# Side-chain substitutions in an antibody Fv modelled against ArsD

The starting design is an antibody Fv that sits against its target mainly through CDR-H3 and the light-chain loops. The target is ArsD, an arsenite efflux metallochaperone from an unclassified *Clostridium*.

Target sequence: MISVEIFETVTCCSGGLDKELLRVSSAINNLKQEGIAITRHNLSKDPQAFIDNKIINEYIQANGIEDLPITIVNDKIVKLDQYPTLSDFSEWFEITIDASSEESSGEGCSCGCK

Starting design: VH: QVQLQQSGPGLVKPSQTLSLTCTVAGGSISSRNISWSWIRQPAGKGLEWIGRIYHDGSTNYNPSLKSRVTISVDTSKNQFSLRLSSVTAEDTAVYYCARERYYRKSNIYYMDVWGKGTTVTVSS VL: AIRMTQSPSSLSASVGDRVTITCQASQDIDVALNWYQQKPGKAPKLLIYVNVFRATGVPSRFSGSGFGTDFTFTISSLQPEDIATYYCQQTYSDTATFGQGTKLEIK

In silico complex, binder last:
Amino acid sequence: MISVEIFETVTCCSGGLDKELLRVSSAINNLKQEGIAITRHNLSKDPQAFIDNKIINEYIQANGIEDLPITIVNDKIVKLDQYPTLSDFSEWFEITIDASSEESSGEGCSCGCK
Amino acid sequence: QVQLQQSGPGLVKPSQTLSLTCTVAGGSISSRNISWSWIRQPAGKGLEWIGRIYHDGSTNYNPSLKSRVTISVDTSKNQFSLRLSSVTAEDTAVYYCARERYYRKSNIYYMDVWGKGTTVTVSS
Amino acid sequence: AIRMTQSPSSLSASVGDRVTITCQASQDIDVALNWYQQKPGKAPKLLIYVNVFRATGVPSRFSGSGFGTDFTFTISSLQPEDIATYYCQQTYSDTATFGQGTKLEIK
């Protein structure tokens, strides 16, 4: 069974919504509707996950937080400073995802950005 | 490993300009996700942030000091500097330079390397 | 400007005691808070960054917690070398603000 975890920080930004954050959130929601769950750990709401996961904790100790978001698949870092693409999800879960569904309505930012 | 070496005069007369320099050793001043800051501490008192400079030359200043402060960077010498104009006895303090790592997406900064401090006395 | 208020202003504790220092922000700063240690006559040293991460070489007895406006710094078992003044610092705005400091002494 494949484990996909995304470690991320608040990215509500001055100047508007982060398009990459919107795209990945839409993709994760679509996967959830198909019974596939991807774990997300937000630094503001789940800081303990960053401490308890040795891979992330060691990475942050060496490099700081500047490469967030970071994706771990089966205890291996596979993405730095970017979110997974639909192609990544398709490959990891061995499914076909319709690329036309990656756009979402302009829902507001859910992060705690200032 | 980055080290910060401070230089500048320890005695400044009132109404003159305080000028301090911090030299970066063991690293580049032009590193991305790094900013450079000045902090001061009057004897027996707390820390007061003065401002920071980014590698592109942009700055953020403490509003209470903004009219008198200029922070600059000289990449050819791997140095950044503080100028504080029109000093009074209230500007007497230990002045520290510091390296800040920052996360561009969320305004997170932390000062992970500090200079040893320069004691500056403003006196006639 | 975001004000940072530390409590207590000073404290005295015995070796082995659990020590707690609090820091309160005048507005929600999420997790954008650091803790620094300053020993007499020395420059400050980063202990905890982004609320929860220990800086390199910092002993595990030091920890931070909190969210929003209320933050706690803990020394789980006080050691003689922990005599220092401790400062919190917010970084949520583009202008940093330090707390007024907490002086820790061994009795």
């Amino acid at each position: 069974m494949i484990s996909v975890e995304i470690f991320e920080t608040v990215t509500c930004c001055s100047g508007g919504l982060d398009k990459e954050l919107l795209r990945v959130s839409s993709a994760i929601n679509n996967l959830k509707q198909e019974g596939i769950a991807i774990t997300r750990h937000n630094l503001s709401k789940d800081p303990q996950a960053f401490i308890d996961n040795k891979i992330i904790n060691e990475y942050i100790q060496a490099n700081g937080i500047e490469d967030l978001p970071i994706t771990i698949v089966n205890d291996k870092i596979v993405k730095l400073d970017q979110y997974p693409t639909l192609s990544d999800f398709s490959e990891w879960f061995e499914i076909t995802i319709d690329a036309s569904s990656e756009e979402s309505s302009g829902e507001g930012c859910s992060c705690g950005c200032k | 490993q980055v080290q910060l070496q401070q230089s500048g005069p320890g005695l400044v007369k009132p109404s003159q300009t305080l000028s301090l320099t911090c030299t970066v050793a063991g690293g580049s001043i032009s590193s991305r996700n790094i900013s450079w800051s000045w902090i001061r501490q009057p004897a027996g008192k707390g820390l007061e942030w003065i401002g920071r400079i980014y590698h592109d030359g942009s700055t953020n200043y403490n509003p209470s000091l903004k009219s008198r402060v200029t922070i600059s960077v000289d990449t050819s010498k791997n140095q950044f500097s503080l100028r504080l104009s029109s000093v009074t006895a209230e500007d007497t303090a230990v002045y520290y330079c510091a390296r800040e790592r920052y996360y561009r997406k969320s305004n997170i900064y932390y000062m992970d390397v500090w200079g040893k401090g320069t004691t500056v006395t403003v006196s006639s | 400007a975001i004000r940072m208020t530390q409590s207590p202003s000073s404290l005295s504790a015995s070796v082995g005691d659990r020590v707690t220092i609090t820091c309160q922000a005048s507005q929600d700063i999420d997790v954008a808070l650091n803790w620094y240690q300053q020993k007499p006559g020395k420059a400050p040293k980063l202990l905890i960054y982004v609320n929860v991460f220990r800086a390199t070489g910092v002993p595990s007895r030091f920890s931070g917690s909190g969210f929003g406006t209320d933050f706690t710094f803990t020394i789980s078992s006080l050691q003689p070398e922990d005599i220092a003044t401790y400062y919190c610092q917010q970084t949520y705005s583009d202008t940093a603000t330090f707390g007024q400091g907490t002086k820790l002494e061994i009795k």

HC and LC mark the binder's heavy and light chains, each numbered sequentially. HC Tyr103 and HC Ile108 lie against target Ile65, while LC Phe53 rests on target Leu43, Phe50 and Ile60. Salt bridges join HC Arg101 to target Glu66, and HC Arg104 and HC Lys105 to target Asp81.

All structures and binding effects described here are computed predictions, not measurements. Each step modifies the parent sequence, meaning the best design so far.

## 1. LC Tyr92 to Trp

In CDR-L3, LC Tyr92 lies against target Lys114 and hydrogen-bonds to its backbone. The Trp variant shows essentially unchanged predicted binding and is not kept. The indole only grazes target Gly112, suggesting that the tyrosine's contacts are dispensable.

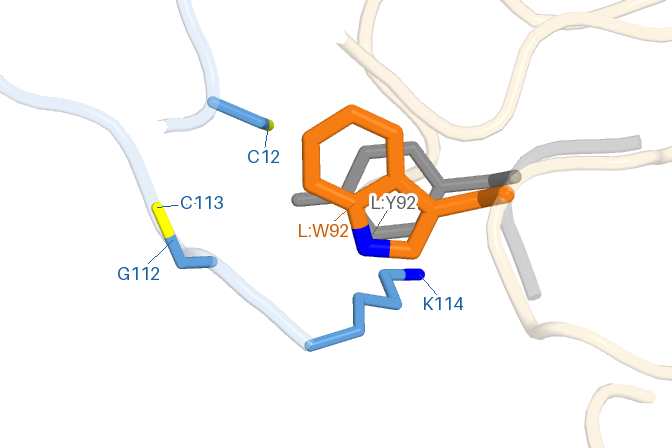
LC Tyr92 to Trp near target Gly112 and Lys114, with the old side chain gray, the new one orange and target residues blue. Throughout, dashed lines are the polar contacts of just the one model drawn; the text follows the consensus of the predictions, so the two can differ.

## 2. HC Ile108 to His and HC Tyr110 to Asn

In CDR-H3, HC Ile108 contacts target Ile65, and HC Tyr110 brushes target Gly64 and Ile65. The computed verdict on the pair is greatly reduced binding, so the parent sequence stands. The variant cannot be placed reliably. Polar side chains may suit this hydrophobic spot poorly, but their effects cannot be separated.

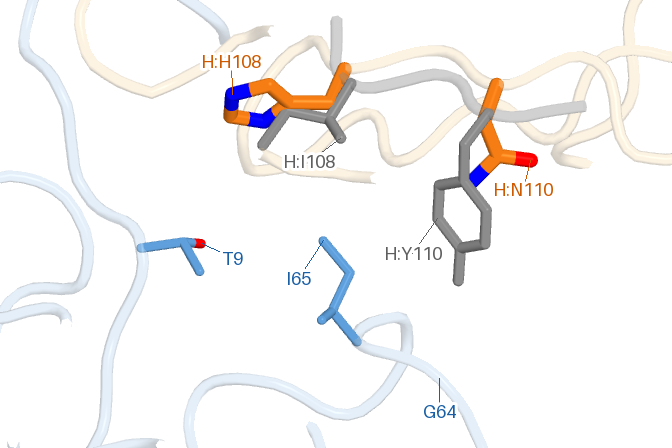
HC Ile108 to His and HC Tyr110 to Asn, with target Thr9, Gly64 and Ile65.

## 3. LC Asp30 to Val and LC Tyr92 to Trp

LC Asp30, in CDR-L1, hydrogen-bonds to target Ser44, while LC Tyr92 contacts target Lys114. For this variant, the predicted strength of binding shrinks, and the pair is dropped. Its pose is uncertain. Since Trp alone is neutral, suspicion falls on valine, whose side chain cannot hydrogen-bond.

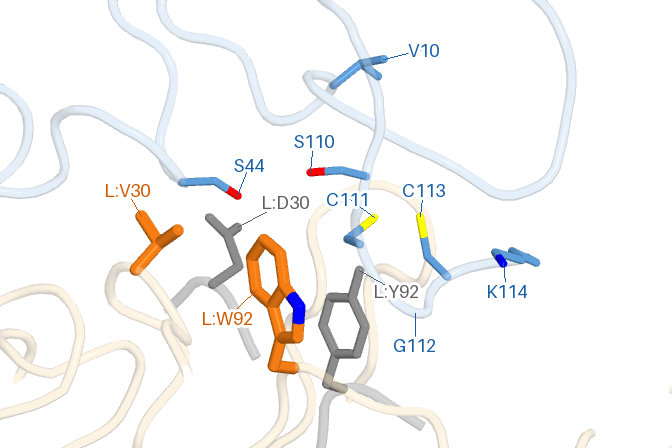
LC Asp30 to Val and LC Tyr92 to Trp, with target Val10, Ser44 and Lys114.

## 4. HC Tyr103 to Val

HC Tyr103, in CDR-H3, touches target Thr9, Ile65 and Glu66 and hydrogen-bonds to the Leu68 backbone. The Val variant is predicted to bind more strongly than the parent sequence and replaces it.

Valine still touches target Thr9 and Ile65, but the binder shifts. HC Arg32 and HC Asp56 gain salt bridges to target Asp67 and Lys114, respectively, and HC Asn33 bonds to the target's Glu66 backbone. The bridge from HC Lys105 to target Asp81 is lost, as are LC hydrogen bonds to target Ile60 and Gln61. The smaller side chain may permit a better overall fit.

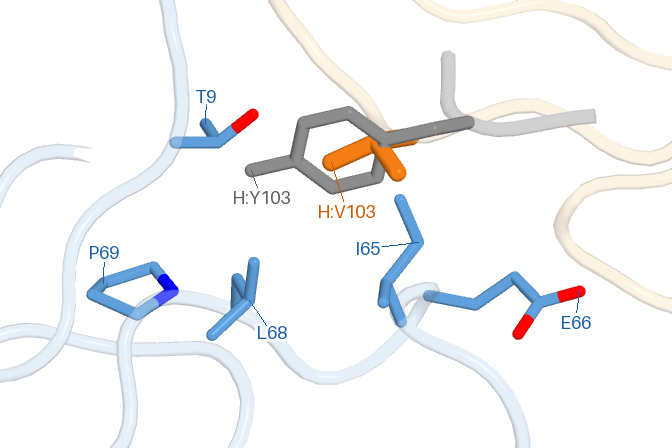
HC Tyr103 to Val, with target Thr9, Ile65, Glu66 and Leu68.

## 5. HC Ser106 to Phe

HC Ser106, in CDR-H3, skims target Thr9 through Cys12 and Cys113. Phe is predicted to make the Fv a far looser binder and is rejected. The ring meets target Thr9, Ile65 and Leu68, and the pose moves. HC Lys105 regains target Asp81, but HC Arg32 and HC Asn33 lose their hold on target Asp67 and Glu66. Bulk here apparently undoes part of the preceding rearrangement.

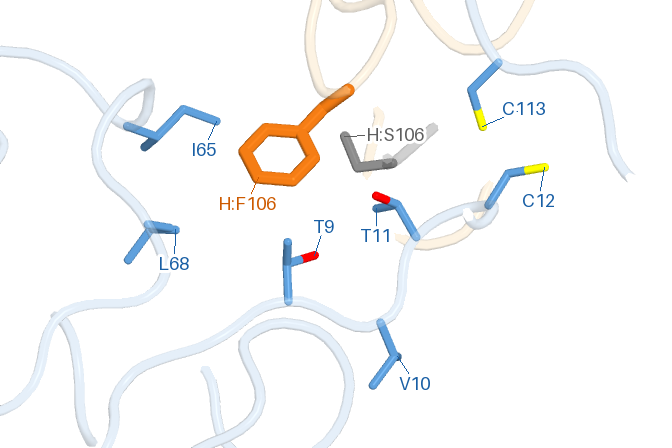
HC Ser106 to Phe, with target Thr9 through Cys12, Ile65 and Leu68.

## 6. HC Ser106 to Phe and LC Tyr92 to Trp

HC Ser106 lightly touches the target loop around Val10, and LC Tyr92 now lacks a stable partner. The double variant shows much poorer predicted binding and is discarded. Phenylalanine sits as in step 5, with the same CDR-H1 losses, while tryptophan finds no lasting contact that might compensate.

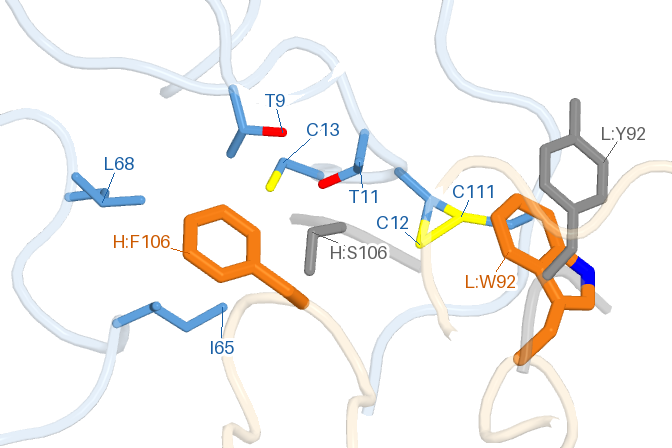
HC Ser106 to Phe and LC Tyr92 to Trp, with target Thr9, Ile65 and Leu68.

## 7. LC Tyr92 to Trp

The unengaged LC Tyr92 is now replaced alone, in the parent sequence carrying HC Val103. The computed verdict is roughly unchanged binding, so tyrosine stays. Tryptophan likewise makes no persistent contact, and HC Asn33 loses its bond to the target's Glu66 backbone at no evident cost.

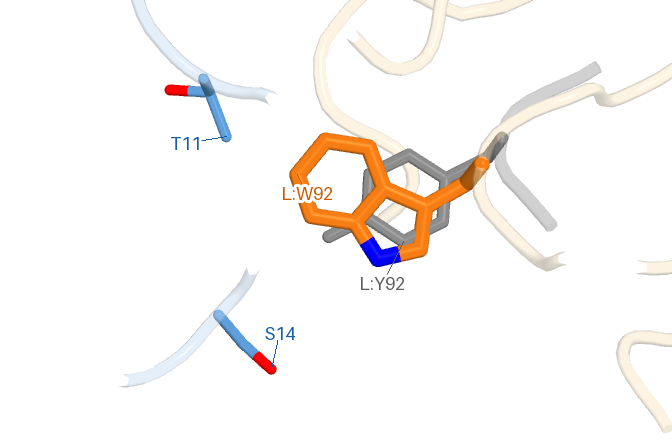
LC Tyr92 to Trp, with target Thr11 and Ser14.

## 8. HC Ile108 to Met and HC Tyr110 to Trp

Both original residues lie against target Ile65, and HC Tyr110 also hydrogen-bonds to target Glu66. For this variant, the modelled strength of binding grows, and both substitutions are carried forward. Methionine reaches target Thr9, while tryptophan covers target Ile65 without the hydrogen bond. A flexible chain and a broader ring may improve nonpolar packing, though neither can be credited alone.

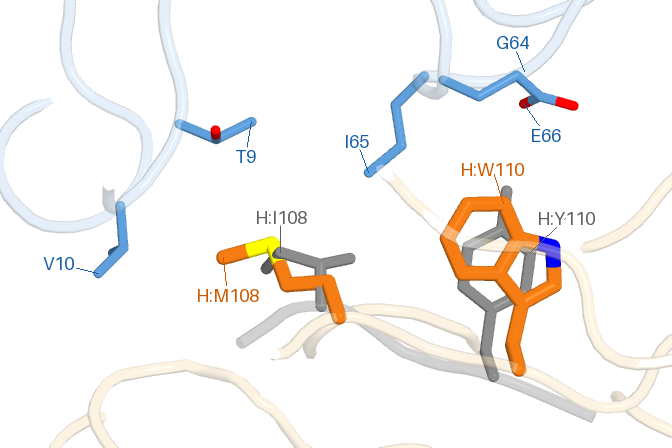
HC Ile108 to Met and HC Tyr110 to Trp, with target Thr9, Ile65 and Glu66.

## 9. HC Arg101 to Lys and LC Tyr92 to Trp

HC Arg101, in CDR-H3, pairs with target Glu66 and hydrogen-bonds to the Asn63 backbone; LC Tyr92 remains unengaged. The variant is predicted to bind more strongly than the parent sequence, and both substitutions are kept.

Lysine preserves the salt bridge and lies along target Glu66, while tryptophan now meets target Val10. HC Lys105 gains a bridge to target Glu20 and LC Val31 reaches target Leu43, although HC Met108 leaves target Thr9. Tryptophan's neutral results come from other parent sequences, so either substitution could contribute.

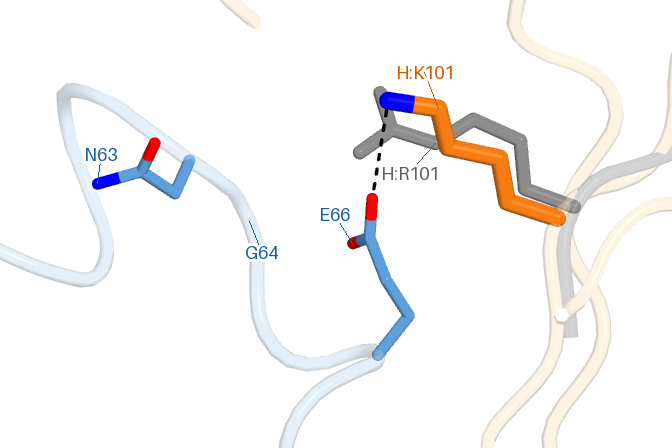
HC Arg101 to Lys, with target Asn63, Gly64 and Glu66.

## 10. LC Val50 to Gly

LC Val50, in CDR-L2, rests on target Ile65. Gly is expected to make the Fv a tighter binder and enters the parent sequence. Glycine itself only grazes target Leu43, but HC Ser106 gains a hydrogen bond to the target's Val10 backbone, HC Asn107 meets target Cys12, and HC Met108 meets target Val10. Removing the side chain may give CDR-H3 room to settle.

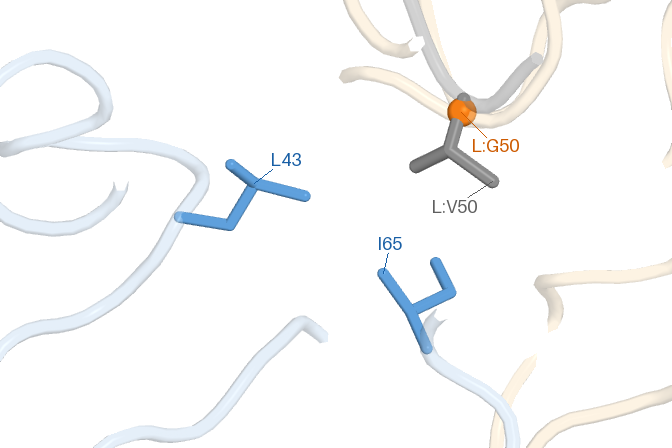
LC Val50 to Gly, with target Leu43 and Ile65.

## 11. LC Phe53 to His

LC Phe53, in CDR-L2, nestles among target Leu43, Phe50, Ile60 and Ile65. The His variant shows far poorer predicted binding and is set aside. No dependable pose emerges, but the smaller, polar imidazole is probably a poor match for this hydrophobic patch.

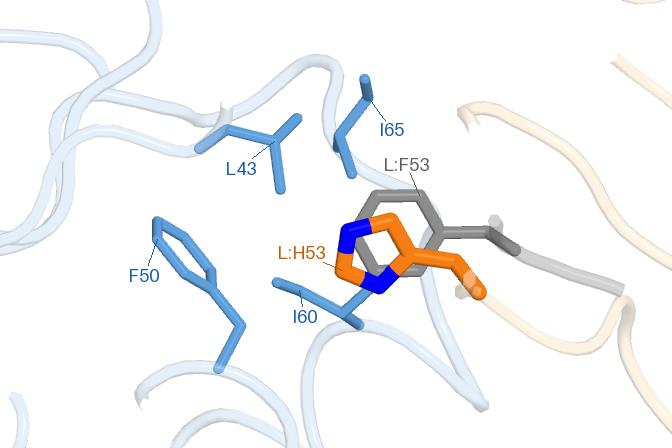
LC Phe53 to His, with target Leu43, Phe50, Ile60 and Ile65.

## 12. HC Ser106 to Phe

HC Ser106 now hydrogen-bonds to the backbone of target Val10. The computed verdict on Phe is sharply reduced binding, and serine is retained. This time the complex cannot be modelled with confidence. As before, the ring seems too bulky for the favored arrangement.

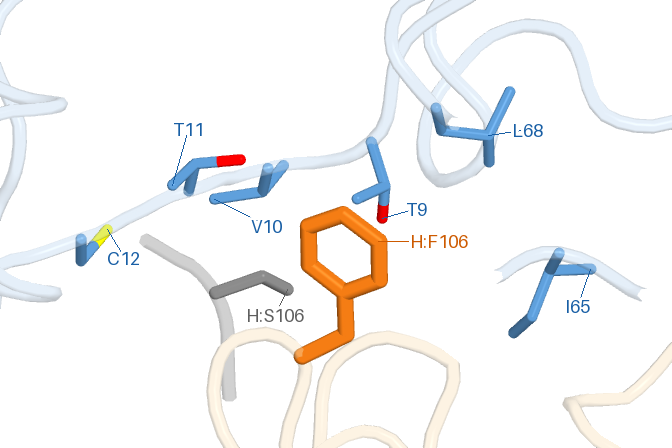
HC Ser106 to Phe, with target Val10, Ile65 and Leu68.

## 13. LC Asp30 to Glu

LC Asp30 touches target Val10 and hydrogen-bonds to target Ser44. For the Glu variant, predicted binding strength shrinks, so aspartate stays. Glutamate keeps the bond, but it, HC Ser106 and HC Met108 all lose target Val10. The longer side chain may disturb that region more than new packing on target Thr9 and Ser44 can repay.

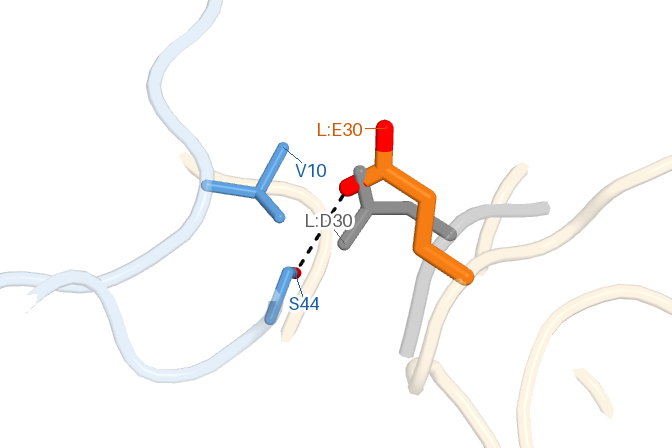
LC Asp30 to Glu, with target Val10 and Ser44.

## 14. HC Asn107 to Met and LC Tyr49 to Val

HC Asn107, in CDR-H3, contacts target Cys12, and the framework residue LC Tyr49 lies on target Ile65. The variant is predicted to bind much less strongly than the parent sequence, which stands. With no trustworthy pose, the contacts cannot explain the loss or assign it to either substitution.

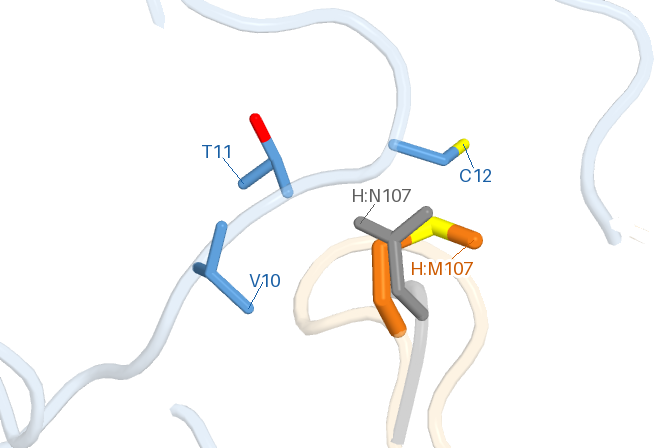
HC Asn107 to Met, with the variant laid onto the earlier design's pose beside target Val10, Thr11 and Cys12.

## 15. HC Arg104 to Lys

HC Arg104, in CDR-H3, forms a salt bridge with target Asp81 and hydrogen-bonds to its backbone. Lys is predicted to make the Fv a far looser binder and is not adopted. Lysine finds no steady partner, and the binder shifts, gaining contacts at target Thr9 and Ile65 but losing others at target Asp81, Glu66 and Lys114. Arginine's reach and multiple hydrogen-bond donors probably matter beyond its charge.

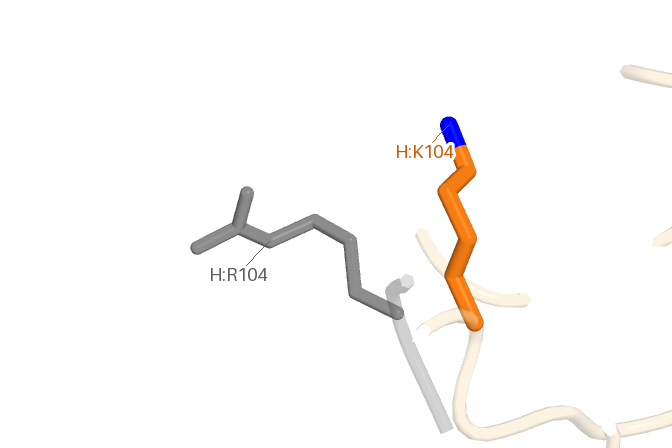
HC Arg104 to Lys, with the old binder laid onto the new pose and no target residue close enough to be drawn.

## The resulting design and what ArsD favors

The best design arises in step 10, and its predicted binding is far better than the starting design's, with a confidently modelled interface. It carries HC Arg101 to Lys, HC Tyr103 to Val, HC Ile108 to Met, HC Tyr110 to Trp, LC Val50 to Gly and LC Tyr92 to Trp.

Final design: VH: QVQLQQSGPGLVKPSQTLSLTCTVAGGSISSRNISWSWIRQPAGKGLEWIGRIYHDGSTNYNPSLKSRVTISVDTSKNQFSLRLSSVTAEDTAVYYCAREKYVRKSNMYWMDVWGKGTTVTVSS VL: AIRMTQSPSSLSASVGDRVTITCQASQDIDVALNWYQQKPGKAPKLLIYGNVFRATGVPSRFSGSGFGTDFTFTISSLQPEDIATYYCQQTWSDTATFGQGTKLEIK

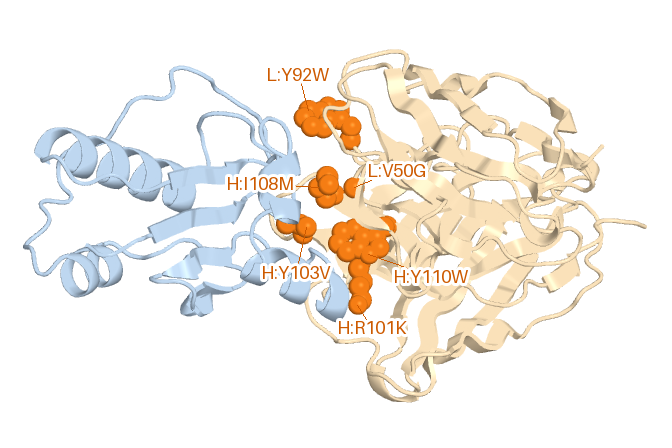
The whole final complex, with the target pale blue, the binder pale orange and side chains that differ from the start as orange spheres.

The predictions favor hydrophobic cover around target Ile65: LC Phe53 on the patch extending to target Leu43, Phe50 and Ile60, supported by LC Tyr49, HC Trp110 and a compact HC Val103. They also favor positive partners for the target's acidic residues: HC Lys101 for Glu66, HC Lys105 for Asp18 and Glu20, and HC Arg32 and HC Arg104 for Asp81. HC Asp56, in turn, pairs with target Lys114.

Target Val10 is best met by a small hydrogen-bonding HC Ser106, nonpolar packing from HC Met108 and LC Trp92, and a short LC Asp30 that also bonds to target Ser44. LC Gly50 appears to help indirectly.

The predictions disfavor a bulky ring at HC 106, a polar ring at LC 53, lysine at HC 104 and a longer acid at LC 30. They also disfavor, as pairs, HC His108 with HC Asn110, HC Met107 with LC Val49, and LC Val30 with LC Trp92.